Q: What are the two proteins, and how does the starting design sit?

A: The target is a peptidase A2 domain-containing protein from Phellinidium pouzarii, possibly just one domain of it. The binder is a 71-residue minibinder with two helices followed by strands.

Target: MRIPVQVKVYGQTVLSNALIDSGAEGKFIDSKFVTKHRIPVRKLVKPIPVHNVDGTPNQNGTITHYTLRPLLFGNKLTMAFLLVTSLGKEDIILGLPWLKQRNPLINWKEGTISIR

Starting design: QIEITWEKLSRLADRFADRVSKEYGEEFLMDFDEHMKSMELYREGDRVILRLVFYDPDGNEKEIVLVDDDQ

In silico complex, binder last:
Amino acid sequence: MRIPVQVKVYGQTVLSNALIDSGAEGKFIDSKFVTKHRIPVRKLVKPIPVHNVDGTPNQNGTITHYTLRPLLFGNKLTMAFLLVTSLGKEDIILGLPWLKQRNPLINWKEGTISIR
Amino acid sequence: QIEITWEKLSRLADRFADRVSKEYGEEFLMDFDEHMKSMELYREGDRVILRLVFYDPDGNEKEIVLVDDDQ
């Protein structure tokens, strides 16, 4: 399930989509998307290693940066801590931590999400 | 007018990240959503105000208010 999102950056609004993925253990933003839109990032004090499902180190290595951005979903404003990493085809992935915090109303039958 | 508000919010987000990281540590900032009680963004004249109420590591309710002036 993907939902439209506006990412608020200095002097611009970036239109994108966020993949809602309960199997993801975090909140993530794609590194190419960050570079393309000049999204400000901050360095993590404690880098986070990335491992494949089989426990081997991920080819993406270690997550070293994050961004904290205002996100707008329709008319609902939120603040999101997003780890910068390579996501392939996705711009933003919102995983289980986001679902726990936002506890959104999800209509699986219709494929819609309502953020509280 | 809306663009000015969003630009100010971006600055406030950076200041919020700095303040929380300094006072409570980066791990608390990473999981801040789990501690947040409320977030309000509003405008008073030329001021944009971000008010956050959250529970600190000891479970005490705390408030951070950040203000960004047009001046």

Every structure and every effect on binding here is a model's prediction, with no experiment behind it. The starting design has no reliable placement on the target. It is the first parent, meaning the best design so far, on which each trial is built and against which it is judged.

Q: What happens with L9E+E26D, in the binder's first and second helices?

A: Neither old residue has a known partner. The calculation disfavors the pair, and the binder remains unplaced. Putting a charge in place of leucine may cost hydrophobic packing, but there are no contacts to check that against.

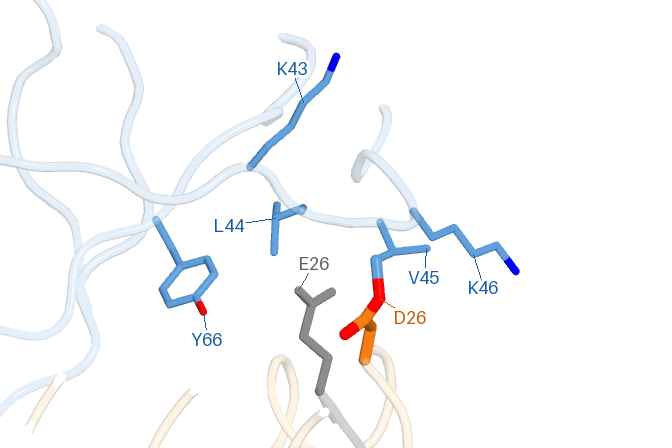
E26D near target K43, L44, V45, K46 and Y66, with the old side chain gray, the new one orange and target residues blue. Here and below, any dashes link polar atoms that lie close in one sampled model; a bond that most other predictions lack is treated as absent in the text.

Q: And M30W, in the second helix?

A: M30 has no assignable contact, and the calculation is indifferent to replacing it. The large aromatic ring brings no dependable docking, so methionine stays.

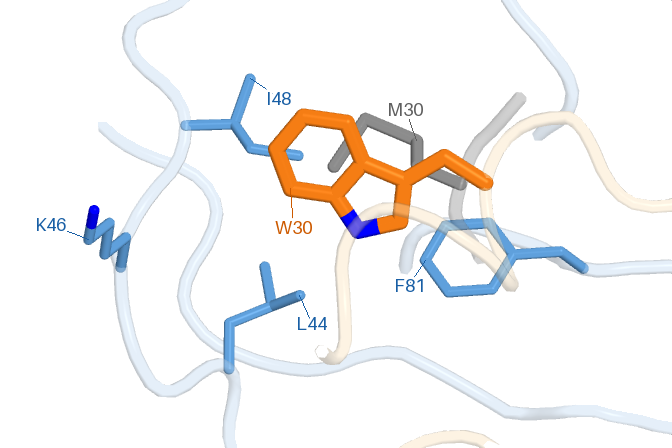
M30W with target L44, K46, I48 and F81.

Q: How about L9I+L29Y, one leucine in each helix?

A: Neither leucine has a defined contact. This pair is disfavored, and the pose stays uncertain. Isoleucine branches close to the backbone and suits helices less well, while tyrosine adds bulk and a hydroxyl; either could be responsible.

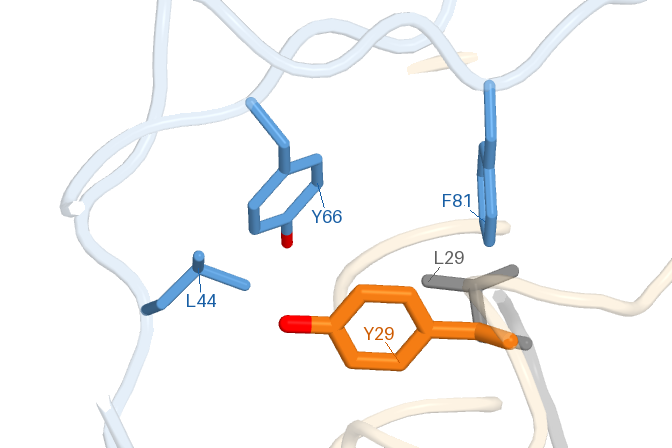
L29Y with target L44, Y66 and F81.

Q: What about E7T+L9I, both in the first helix?

A: With no known partners to lose, the design is still disfavored by the calculation, and it finds no firm position. Two beta-branched residues so close together might weaken the helix.

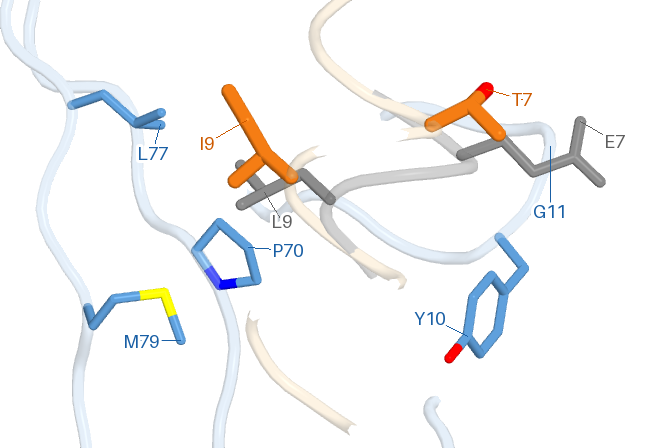
E7T+L9I with target Y10, G11, P70, L77 and M79.

Q: Suppose E26D comes with L50I, in the second strand?

A: Neither E26 nor L50 has an established contact. The calculation prefers the parent. These mutations shorten an acid and reshape a hydrophobic side chain, but without a trustworthy pose the loss is unexplained.

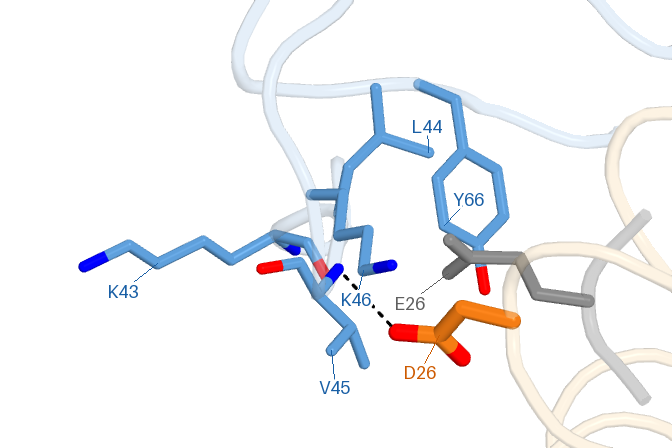
E26D with target K43, L44, V45, K46 and Y66.

Q: What does L29I do alone?

A: L29 has no defined partner, and the calculation rates the swap about even. The isoleucine does lie against target Y66, a reasonable match of aliphatic side chain and aromatic ring, but that brings no clear gain and the parent stands.

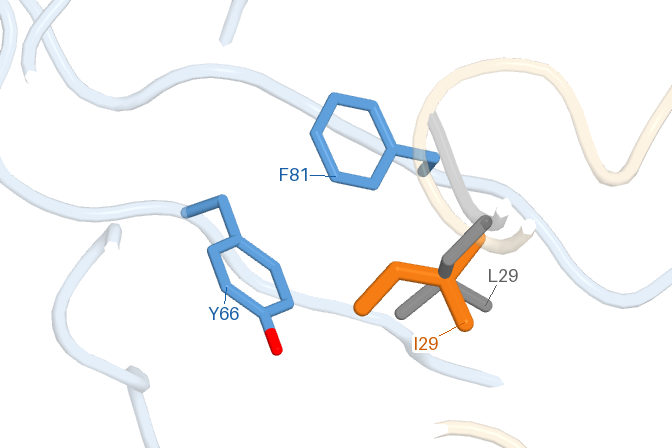
L29I with target Y66 and F81.

Q: And L50F alone?

A: L50 likewise has no known contact. The result is neither favored nor disfavored: the larger ring leaves the docking unresolved, and it is not kept.

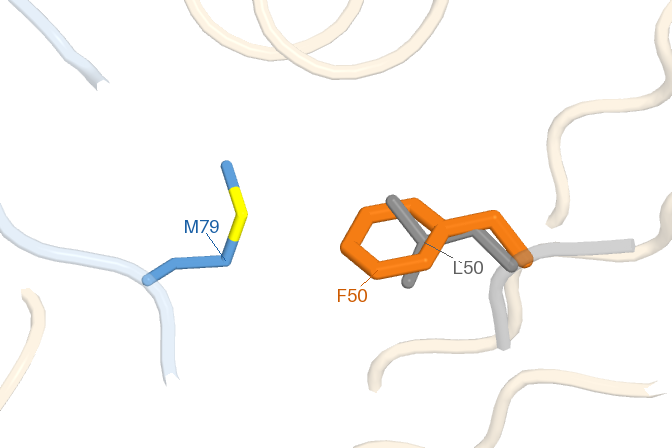
L50F with target M79.

Q: What about D14E+M39E, in the first helix and first strand?

A: Neither old side chain can be matched to a target residue. The calculation disfavors the combination. It lengthens one acid and adds another in place of methionine, but no reliable pose emerges to show which matters.

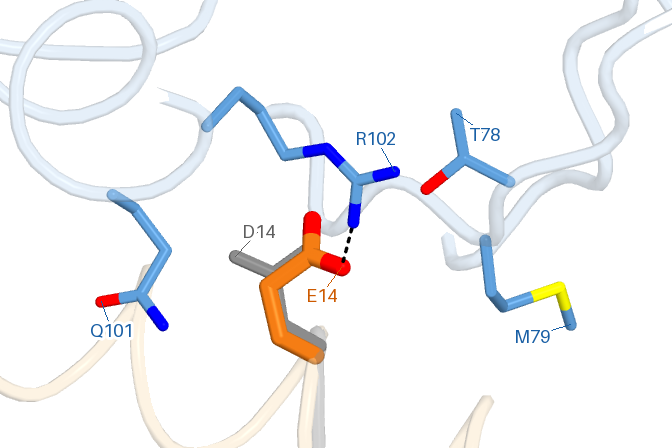
D14E, with the old binder laid onto the new pose, near target T78, M79, Q101 and R102.

Q: What if two aspartates change, as in D14S+D33G?

A: They sit one in each helix, with no known partners. Their replacement is disfavored, and the binder is still adrift. Losing two negative charges could matter, as could glycine's tendency to loosen a helix.

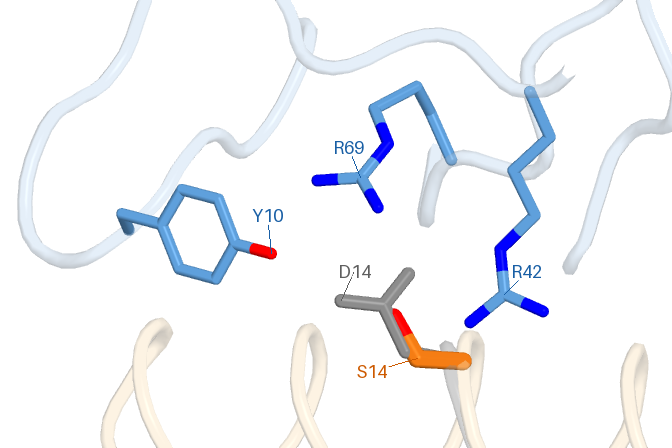
D14S with target Y10, R42 and R69.

Q: How does W6S+E7N fare, near the start of the first helix?

A: Neither W6 nor E7 has a defined contact. The calculation strongly favors the pair, and the binder now has a definite pose. S6 hydrogen-bonds to the backbone of target V9 and Q12, and N7 to that of target G11. Small, neutral polar side chains probably let the helix approach this loop and its flanking strands more closely than tryptophan and glutamate allow. The credit cannot be divided, and both go into the new parent.

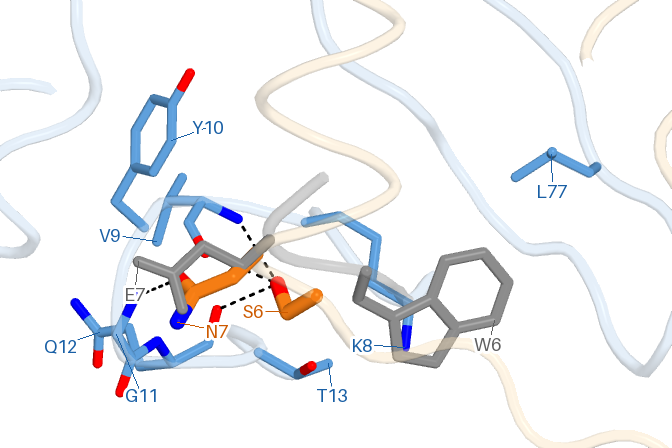
W6S+E7N with target K8, V9, Y10, G11, Q12 and T13.

Q: From that parent, what about E26A+E27D in the second helix?

A: E26 rests against target L44, V45 and Y66 and hydrogen-bonds to the V45 backbone, while E27 forms a salt bridge with target K46. The mutations are heavily disfavored, and the definite pose is lost. Alanine cannot make that side-chain hydrogen bond, and aspartate keeps the charge with less reach, so either may loosen the hold on this loop.

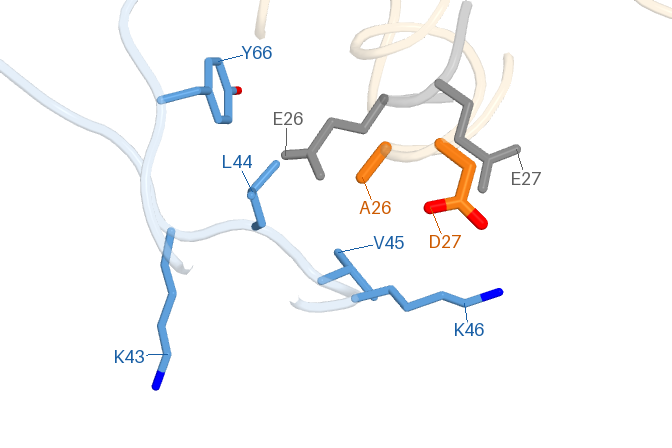
E26A+E27D with target K43, L44, V45, K46 and Y66.

Q: And R11F+E34R, one in each helix?

A: R11 lies against target Y10 and shares a backbone hydrogen bond with it; E34 only grazes target Q101. The calculation disfavors this by a wide margin, and the placement becomes uncertain. Phenylalanine may fit Y10 less well than flexible arginine, or the charge reversal at 34 may be costly. The trial cannot separate them.

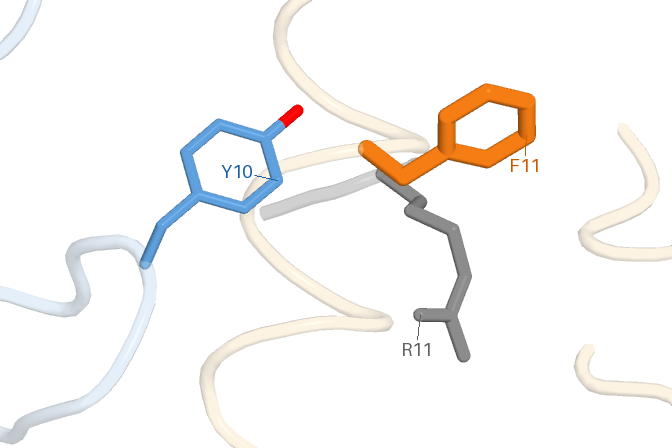
R11F with target Y10.

Q: What happens with F16N+L29V?

A: Binder F16, in the first helix, contacts target L68, and L29, in the second, nestles against target Y66, L68 and F81. The design is strongly disfavored and no longer docks reliably. Asparagine is polar and valine is shorter than leucine, so together they probably leave this hydrophobic patch poorly covered.

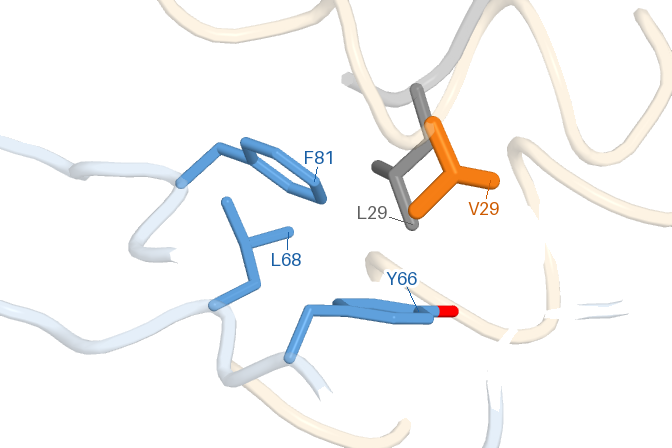
L29V with target Y66, L68 and F81.

Q: What about the single mutation M30L?

A: M30 leans on target F81. Although the change is conservative, the calculation sharply disfavors it. L30 touches target F81 and L44, and binder M39 gains target T78 and M79. However, binder S10 loses its hydrogen bond to the target V9 backbone, binder E26 its packing on Y66, and binder L29 its contact with L68. The branched side chain seems to shift the whole binder, so a local gain comes with losses elsewhere.

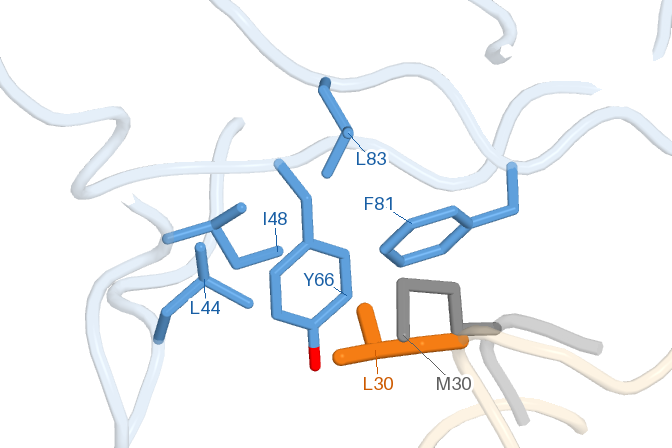
M30L with target L44, I48, Y66, F81 and L83.

Q: And E26W+D33V, both in the second helix?

A: E26 has its contacts with target L44, V45 and Y66, including the backbone hydrogen bond, and D33 sits against target Q101. This pair is also heavily disfavored. W26 touches L44, V45 and I48 but loses Y66 and the hydrogen bond, while V33 merely brushes target M79 and Q101. Extra hydrophobic surface apparently cannot replace what the two acids provide.

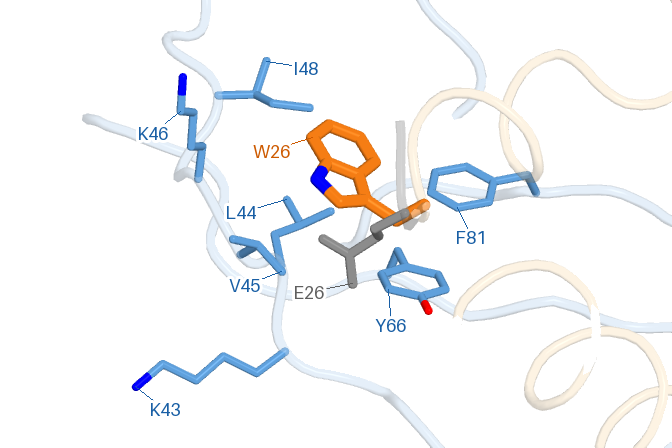
E26W with target K43, L44, V45, K46, I48, Y66 and F81.

Q: What does K22A do, in the first helix?

A: K22 makes no lasting contact with the target. The mutation is favored by the calculation and joins the parent. A22 makes none either, but binder F16 now reaches target M79. The effect is presumably indirect: alanine may steady the helix, or removing a positive charge may help near the target's basic residues.

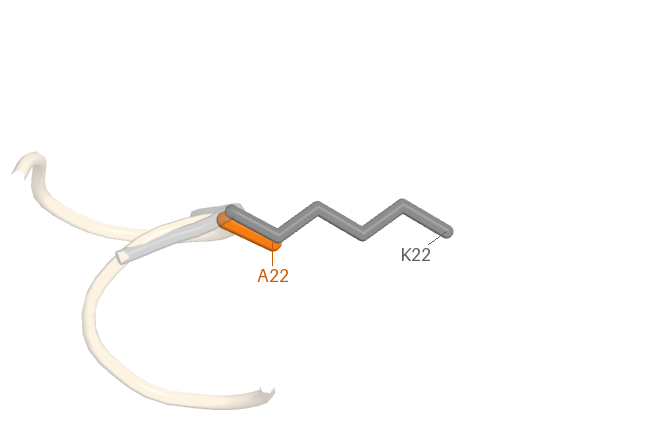
K22A, with no target residue close enough to be drawn.

Q: What about M39K+L50F, in the first and second strands?

A: M39 touches target L77, and L50 touches target M79. The calculation favors the pair, and both are carried forward. K39 hydrogen-bonds to the L77 backbone, despite lying near the like charge of target R102, and F50 keeps the M79 contact. Binder L9 picks up L77 as binder L41 leaves it, and binder L29 gains packing on Y66. The new hydrogen bond or the larger ring against methionine could explain the gain. L50F was neutral alone, but in an unplaced binder, so that does not settle it.

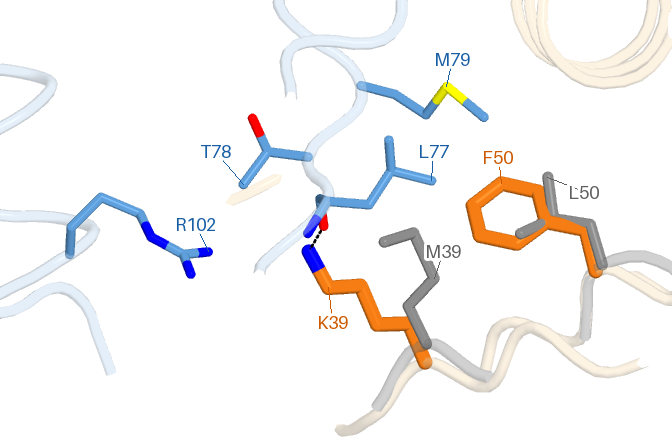
M39K+L50F with target L77, T78, M79 and R102.

Q: And D14E+S38V, in the first helix and first strand?

A: D14 forms salt bridges with target R42 and R69, has a backbone hydrogen bond with R42, and both touches and hydrogen-bonds to target Y10. S38 has no consistent partner. The calculation strongly disfavors the change. E14 keeps the arginine contacts but loses Y10, and V38 remains without a steady contact. Binder S10 rearranges its hydrogen bonding with Y10, binder A17 leaves target L68, and binder E26 loses a hydrogen bond to Y66. The longer acid probably disturbs a close fit, though valine may contribute.

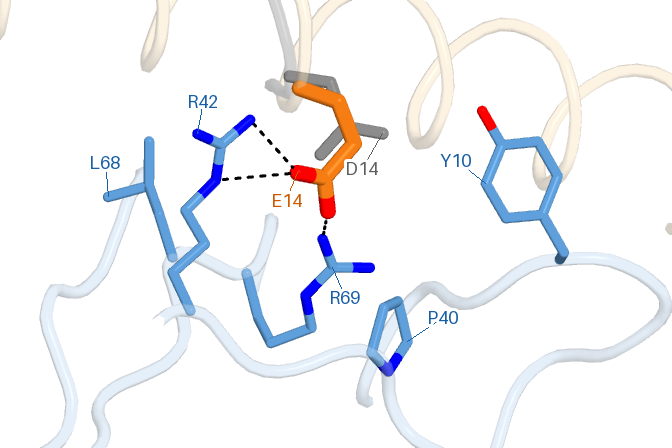
D14E with target Y10, P40, R42, L68 and R69.

Q: Which design comes out best overall?

A: The one carrying W6S+E7N+K22A+M39K+L50F. The calculation favors it far above the start, and its predicted interface is confident.

Final design: QIEITSNKLSRLADRFADRVSAEYGEEFLMDFDEHMKSKELYREGDRVIFRLVFYDPDGNEKEIVLVDDDQ

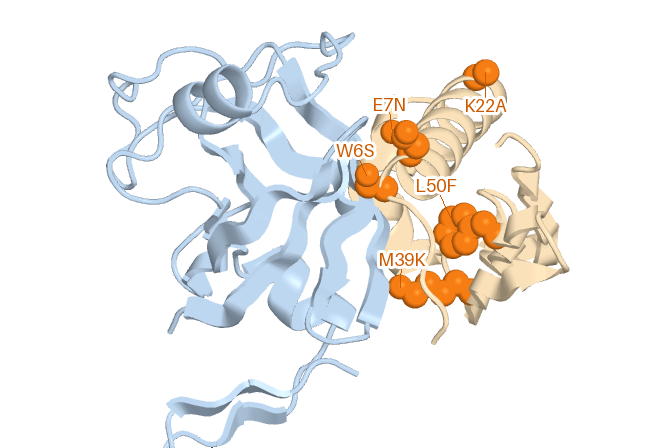
The final complex, with the target pale blue, the binder pale orange and the side chains that differ from the start as orange spheres.

Q: What does this target want from a binder?

A: The predictions favor small, neutral polar residues at binder positions 6 and 7, bonding to the target backbone at V9, G11 and Q12, with binder S10 and R11 against target Y10.

They favor hydrophobic cover for target Y66, L68, P70, L77, M79 and F81, supplied by binder L9, A13, F16, A17, L29, M30 and F50. Around that patch, acids meet the target's basic residues: binder D14 pairs with R42 and R69, D18 with R42, and E27 with K46. Binder E26 hydrogen-bonds to target Y66 and the V45 backbone, and binder K39 to the L77 backbone. Away from the interface, alanine is preferred to lysine at 22.

The clearest thing to avoid is leucine at 30. The predictions also argue against lengthening D14, replacing E26 or R11, shortening E27, and making 16 polar or 29 smaller, although those warnings all come from paired mutations. Keeping a side chain's charge or hydrophobicity is not always enough here, because its length and shape appear to matter too.